# Editing a minibinder against ribosomal protein uS11

The target was uS11, a protein of the small ribosomal subunit, from Wolbachia pipientis subsp. Culex pipiens. Its binding site spanned strands bearing aliphatic and small polar side chains, along with loops carrying several charged ones.

Target sequence: MKKVKTVGKNTKRFITGIVHIRATFNNTFVNVTDVCGNTLYQTSVGACGFSGSRKSTPYAAGKVADSAAKKVIERFGMKVVSVIIRGPGFGAEAAVKALRNCGLTVTSIADKTAIPHNGCRLRKKRRV

Starting binder, 64 residues in three helices: DDEEEIVEAFIRALRRGAERVRREGVSPEEAAREVYRRFRHYFGDMSEAGEIRWLINTIRYMAQ

This is the structural model for those sequences.
Amino acid sequence: MKKVKTVGKNTKRFITGIVHIRATFNNTFVNVTDVCGNTLYQTSVGACGFSGSRKSTPYAAGKVADSAAKKVIERFGMKVVSVIIRGPGFGAEAAVKALRNCGLTVTSIADKTAIPHNGCRLRKKRRV
Amino acid sequence: DDEEEIVEAFIRALRRGAERVRREGVSPEEAAREVYRRFRHYFGDMSEAGEIRWLINTIRYMAQ
Repeated sequence: MKKVKTVGKNTKRFITGIVHIRATFNNTFVNVTDVCGNTLYQTSVGACGFSGSRKSTPYAAGKVADSAAKKVIERFGMKVVSVIIRGPGFGAEAAVKALRNCGLTVTSIADKTAIPHNGCRLRKKRRV
Repeated sequence: DDEEEIVEAFIRALRRGAERVRREGVSPEEAAREVYRRFRHYFGDMSEAGEIRWLINTIRYMAQ
């Protein structure tokens, strides 16, 4: 990104942050926040220019993470992140590898998949 | 530049804190406060509470 003016205009630097990876069966979202959880940048498989049935693949997750990492490094000077992974998807390892390849130091990885996909599926659908 | 050196020192301090937790029985909370006191002026506009919580979680993870 040649828009160094954006960095100059945005005088806040976020050297540490949290990368939230939400992997659903149909998509992967990457949301980068400060340590307090305020969103700095977010993107998804769809926003990165590929659609269709490949949204849940590790390859797509890696591309999304790569895009997000490059952006936050450029805009905010981010260097050190912790990673929180949520959801049943399996693209998280590819995403973490992409973060490291872009130059971010990943200091921790926590899997916070706390919500059952369909705890109330029985009441909403007939499970006969 | 100077931020790169500070970041490297910060990462080393996190590793040392994790090692103290593993080997010396220091609590992750105590190790995090020590790192925070050393680096609080270099984290930018992050709040103290959020920064300390992040440090605790990070050190605990690294000490596993």

Every structure and binding outcome below came from computation, and none was measured. Each step edited the baseline, meaning the best design so far.

## Step 1: S47E

Binder loop residue S47 grazed target C36. With glutamate there, the binder was predicted to bind about as strongly as the baseline, and the edit was dropped. E47 also only grazed C36, suggesting that the longer side chain found nothing new to hold. Binder Y61 lost its packing on target T107.

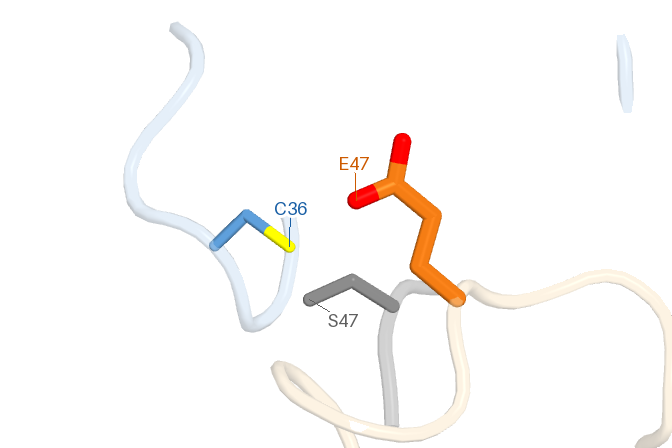
S47E beside target C36, with the old side chain in gray, the new one in orange and the target in blue. Each close-up shows one of several predicted models, with close polar atoms joined by dashes; only those that persist from model to model count as bonds in the text.

## Step 2: W54I

Binder W54, in helix 3, packed against target T16, I18, V35, V80 and S82, and hydrogen-bonded to S82 and the G17 backbone. W54I was flagged for a large predicted affinity loss and discarded. No reliable pose emerged. Isoleucine probably could not cover the same surface, and its side chain offered no hydrogen bond.

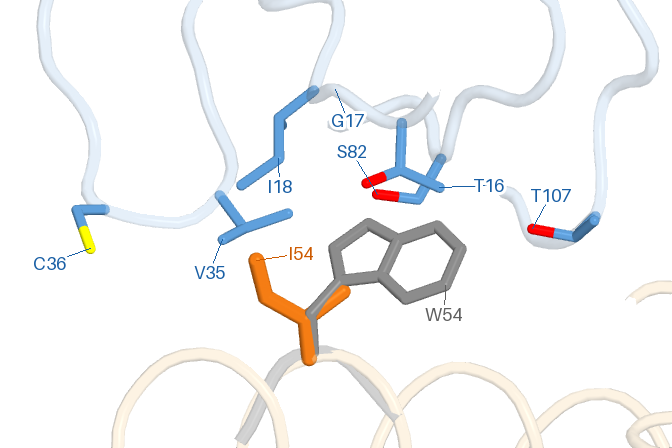
W54I laid onto the earlier pose, near target T16, I18, V35 and S82.

## Step 3: L14A+M62K

Binder L14, in helix 1, and M62, in helix 3, each brushed target T107. Introduced together, the edits severely compromised predicted affinity and were dropped. The binder could not be placed with confidence. Such light contacts did not explain the loss, though shortening L14 may have disturbed the binder's own core.

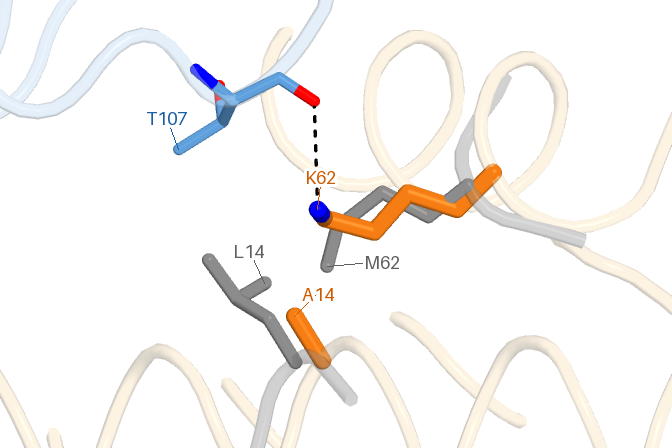
L14A+M62K beside target T107.

## Step 4: R53K+M62V

In binder helix 3, R53 lightly touched target V35, as M62 did target T107. Judged against the baseline, the variant's modelled hold was neither firmer nor looser, so the baseline stayed. K53 had no lasting target contact, and V62 still brushed T107.

Binder F10 and M46 gained packing on target V80 and F14, respectively, and binder E51 hydrogen-bonded to target T16. Binder Y61 lost its packing on target T107, perhaps offsetting those gains.

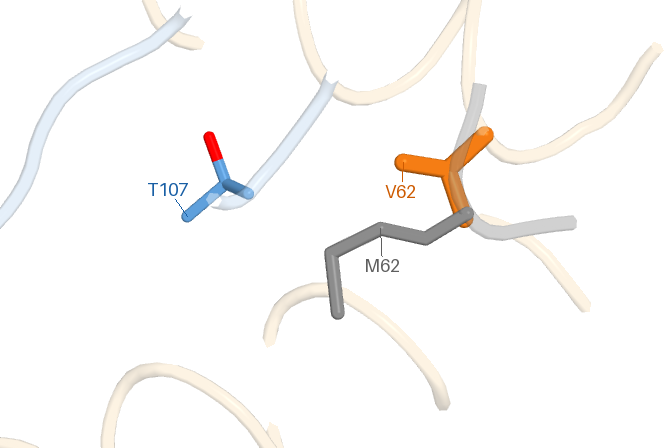
M62V beside target T107.

## Step 5: F10H+G50F

Binder F10, in helix 1, rested on target T16, while G50, in helix 3, skimmed target V35 and C36. This variant was expected to bind far less tightly than the baseline and was set aside. Its pose was uncertain. Polar histidine may have weakened hydrophobic packing, or phenylalanine may have crowded the space beside glycine; neither edit was tested alone.

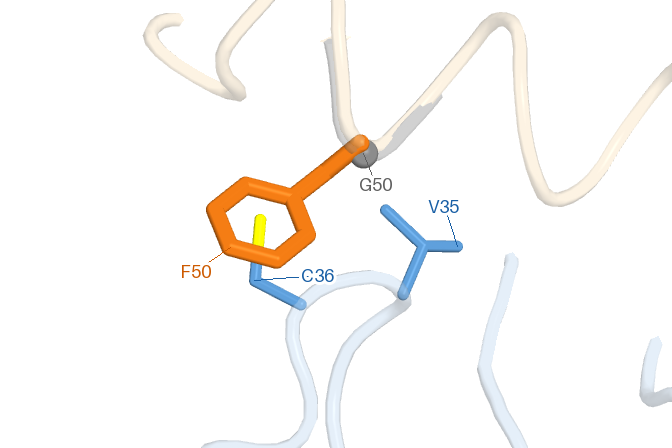
G50F laid onto the earlier pose, near target V35 and C36.

## Step 6: W54V

Valine replaced binder W54, whose rings lay across the target strands and V35. For predicted binding, W54V was highly detrimental, and it was rejected. As with isoleucine, no dependable pose was found, suggesting that a small branched side chain could not stand in for a broad, flat one.

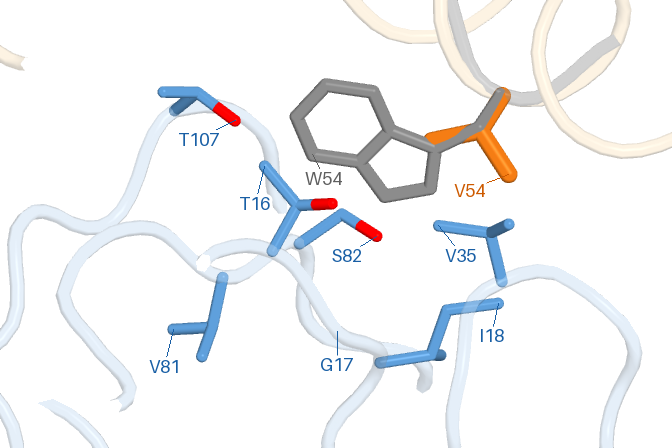
W54V laid onto the earlier pose, near target T16, I18, V35 and S82.

## Step 7: T58G

Binder T58, in helix 3, packed against target T107. The glycine variant was predicted to bind about as strongly as the baseline and was not kept. G58 only skimmed target T107 and S108. Binder F10 shifted its packing from target T16 to V80, while binder M46 and W54 gained target F14 and V81, respectively, possibly compensating for the missing side chain.

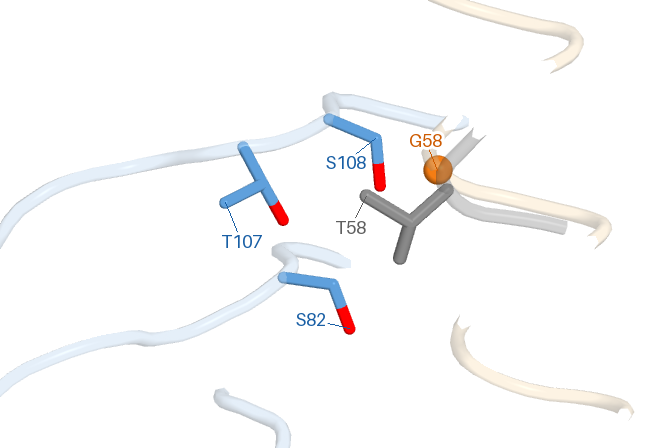
T58G near target S82, T107 and S108.

## Step 8: W54F

Phenylalanine replaced binder W54, which both packed on the target and hydrogen-bonded to it. The prediction flagged an affinity loss, and tryptophan stayed. F54 kept target T16, I18, V35 and S82 but lost V80 and the hydrogen bonds. The setback was milder than with isoleucine or valine, suggesting that an aromatic ring did part of the job, while tryptophan's size and ring NH added more.

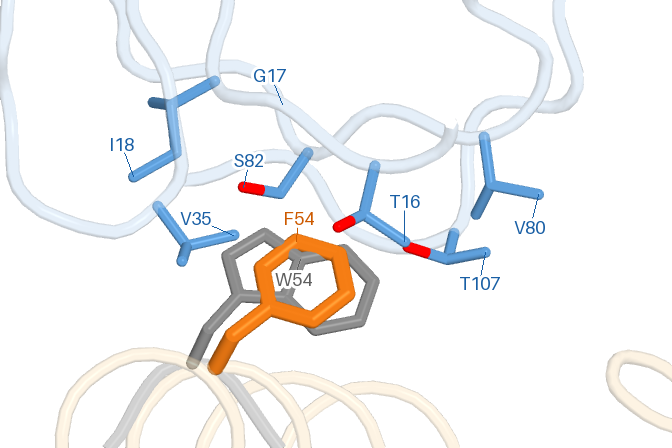
W54F among target T16, G17, I18, V35, V80 and S82.

## Step 9: V7E+I11Y

In binder helix 1, V7 leaned on target K79, and I11 on target V80 and T105. Introduced into the binder, the pair sharply reduced computed affinity and was discarded. No convincing pose remained. A partly buried charge or an oversized ring could each have spoiled a close aliphatic fit.

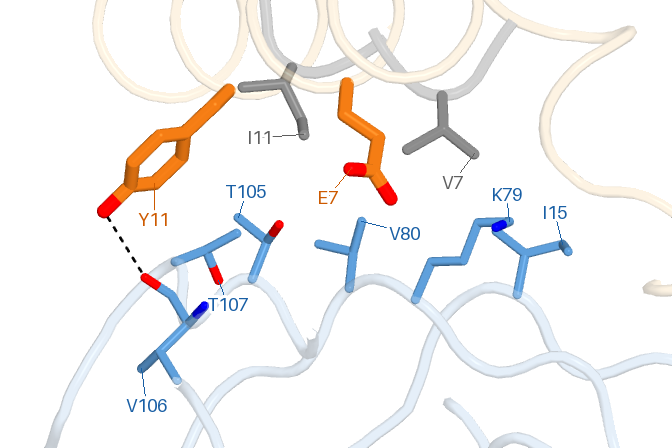
V7E+I11Y near target I15, K79, V80 and T105.

## Step 10: E4D+E51V

Binder E4, in helix 1, barely reached target K79, and E51, in helix 3, grazed target V35. Against the baseline, the variant's predicted hold was far firmer, and it became the new baseline.

Binder D4 and E3 both formed salt bridges with target K79. V51 brushed target V35 and C36, while binder F10 stopped packing on target T16. The shorter aspartate may have positioned its charge better, and valine may have suited the nonpolar loop residues better than glutamate. Neither edit could be credited separately.

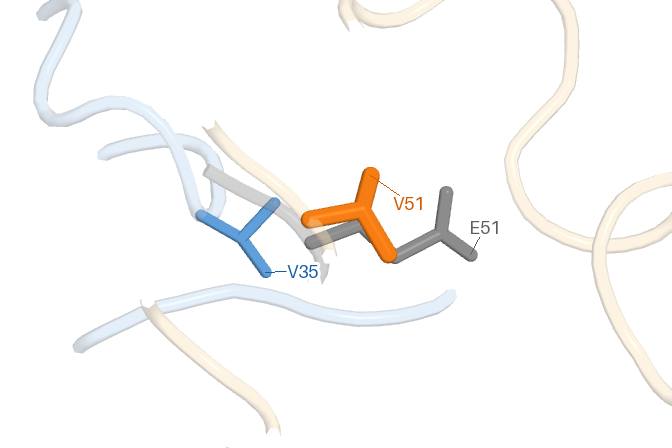
E51V beside target V35.

## Step 11: F10I

Binder F10 now only brushed target T16. Taken alone, F10I was expected to make binding much weaker, and it was dropped. The variant had no trustworthy pose. That faint contact did not account for the result; the phenyl ring may instead have braced the binder's helices.

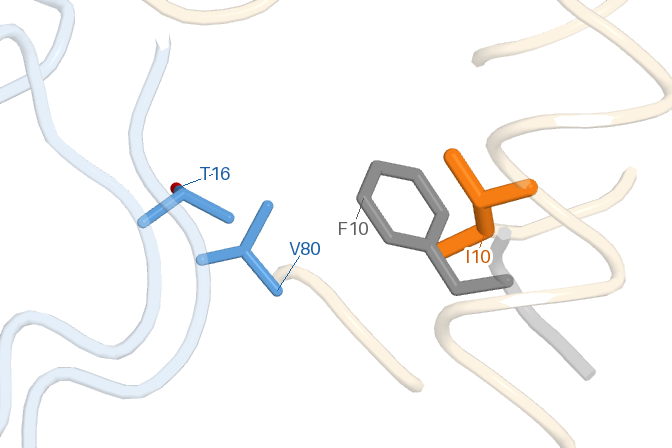
F10I near target T16 and V80.

## Step 12: V7Y+Y61I

Binder V7 lightly touched target I15, K79 and V80, while Y61, in helix 3, lay against target S108 and I109. As far as modelled binding went, the pair was very detrimental and was rejected. The binder's placement was unresolved. Added bulk at position 7, loss of the ring at 61, or both could have been responsible.

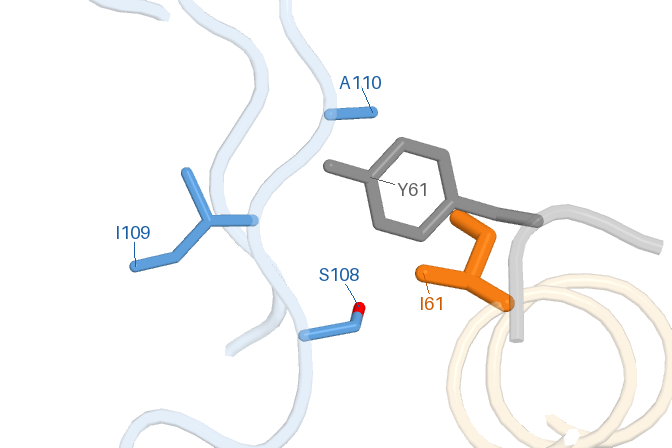
Y61I near target S108, I109 and A110.

## Step 13: I11V+F43V

Binder I11 packed against target T105, and F43, in helix 2, grazed target T16. On evaluation, this binder was predicted to bind more weakly than the baseline, which stayed. V11 only skimmed target V80 and T105, and V43 made no stable contact.

Binder F10 regained packing on target T16, binder D45 met target K12, and binder W54 hydrogen-bonded to the target's G17 backbone. These gains apparently did not make up for the smaller side chains.

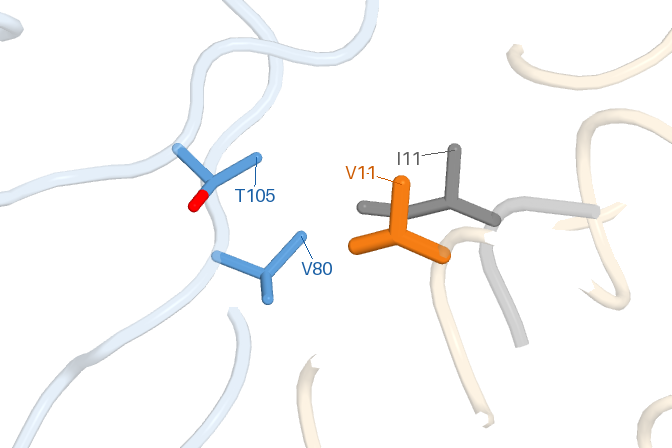
I11V near target V80 and T105.

## Step 14: D4Q+I11A

Binder D4 formed a salt bridge with target K79, and binder I11 rested on target T105. The pair was flagged for a large predicted affinity loss and discarded.

Neither new residue held a steady target contact. Binder E3 also lost its bridge to K79, and binder Y61 its packing on target S108 and I109. Binder V7 and F10 settled on target V80, and binder L14 on target T107. Removing both charge and bulk from helix 1 may have shifted the whole binder.

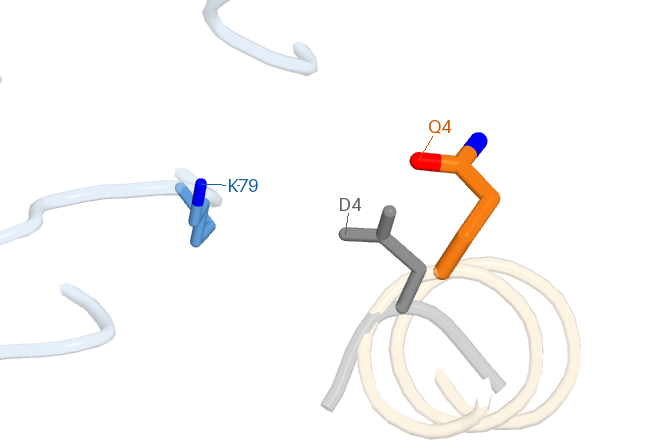
D4Q beside target K79.

## Step 15: T58V+M62Q

Binder T58 and M62 both lay in light contact with target T107. Introduced together, the edits improved predicted affinity and entered the baseline. V58 packed against T107, and Q62 hydrogen-bonded to its backbone. Swapping a hydroxyl for a methyl may have tightened the packing, while glutamine's amide could pair with an exposed backbone group. Their separate shares remained unknown.

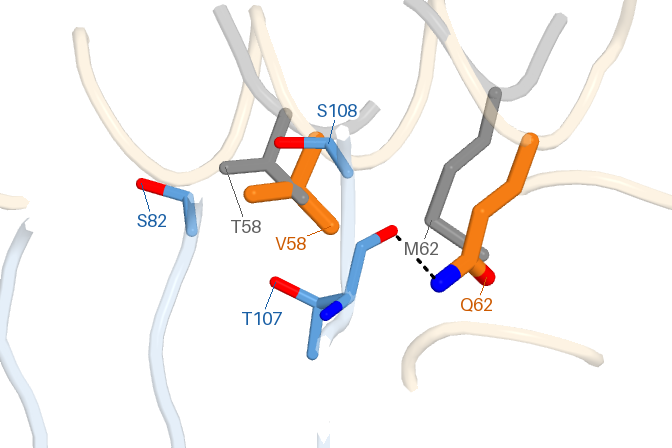
T58V+M62Q near target S82, T107 and S108.

## Step 16: S47P

Binder S47 still grazed target C36. Judged against the baseline, the S47P variant's modelled hold was firmer, and the edit was kept. P47 packed against C36. Since glutamate had made little difference here in an earlier baseline, the gain plausibly came from proline's compact nonpolar ring or a stiffer loop.

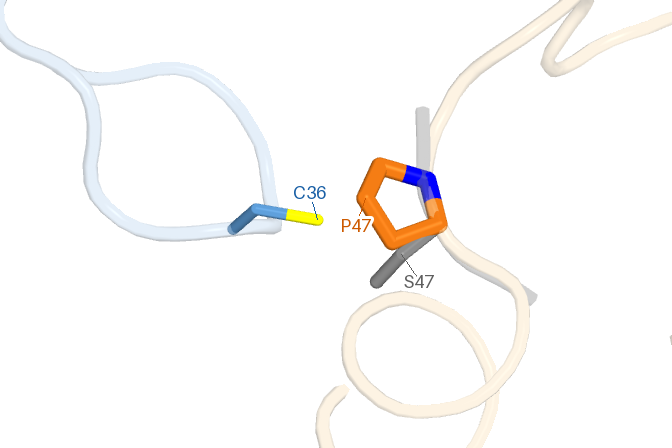
S47P beside target C36.

## The resulting design

The best design carried E4D+S47P+E51V+T58V+M62Q. It was predicted to bind far better than the starting binder, with a confidently modelled interface.

Final sequence: DDEDEIVEAFIRALRRGAERVRREGVSPEEAAREVYRRFRHYFGDMPEAGVIRWLINVIRYQAQ

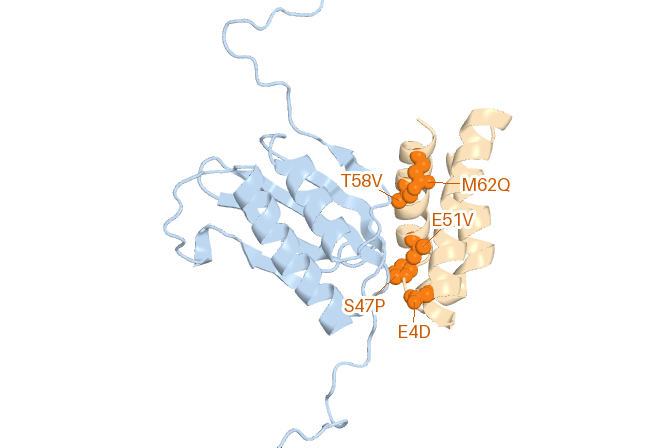
The final complex, with the target in pale blue, the binder in pale orange and the changed side chains as orange spheres.

## What this target wants

The predictions favored tryptophan at binder position 54, covering target T16, I18 and V35 and hydrogen-bonding to S82. Around it, acids met the target's basic loops: binder E3 paired with target R13 and K79, binder D4 with K79, and binder D45 with target K12.

Nonpolar and aromatic side chains carried much of the rest. Binder I11 sat on target V80 and T105, binder Y42 and F43 on target T16, binder M46 and P47 along target D34 to C36, and binder Y61 along target T107 to I109. Binder V58 and Q62 were favored as a pair at target T107, and binder V51 in company with D4.

The predictions argued most directly against shrinking binder W54 or replacing F10 with isoleucine. Paired edits also suggested, less certainly, avoiding charge or bulk at binder position 7, resizing I11, bulk at 50, lysine at 62, loss of the acid at 4, and smaller side chains at 14, 43 and 61.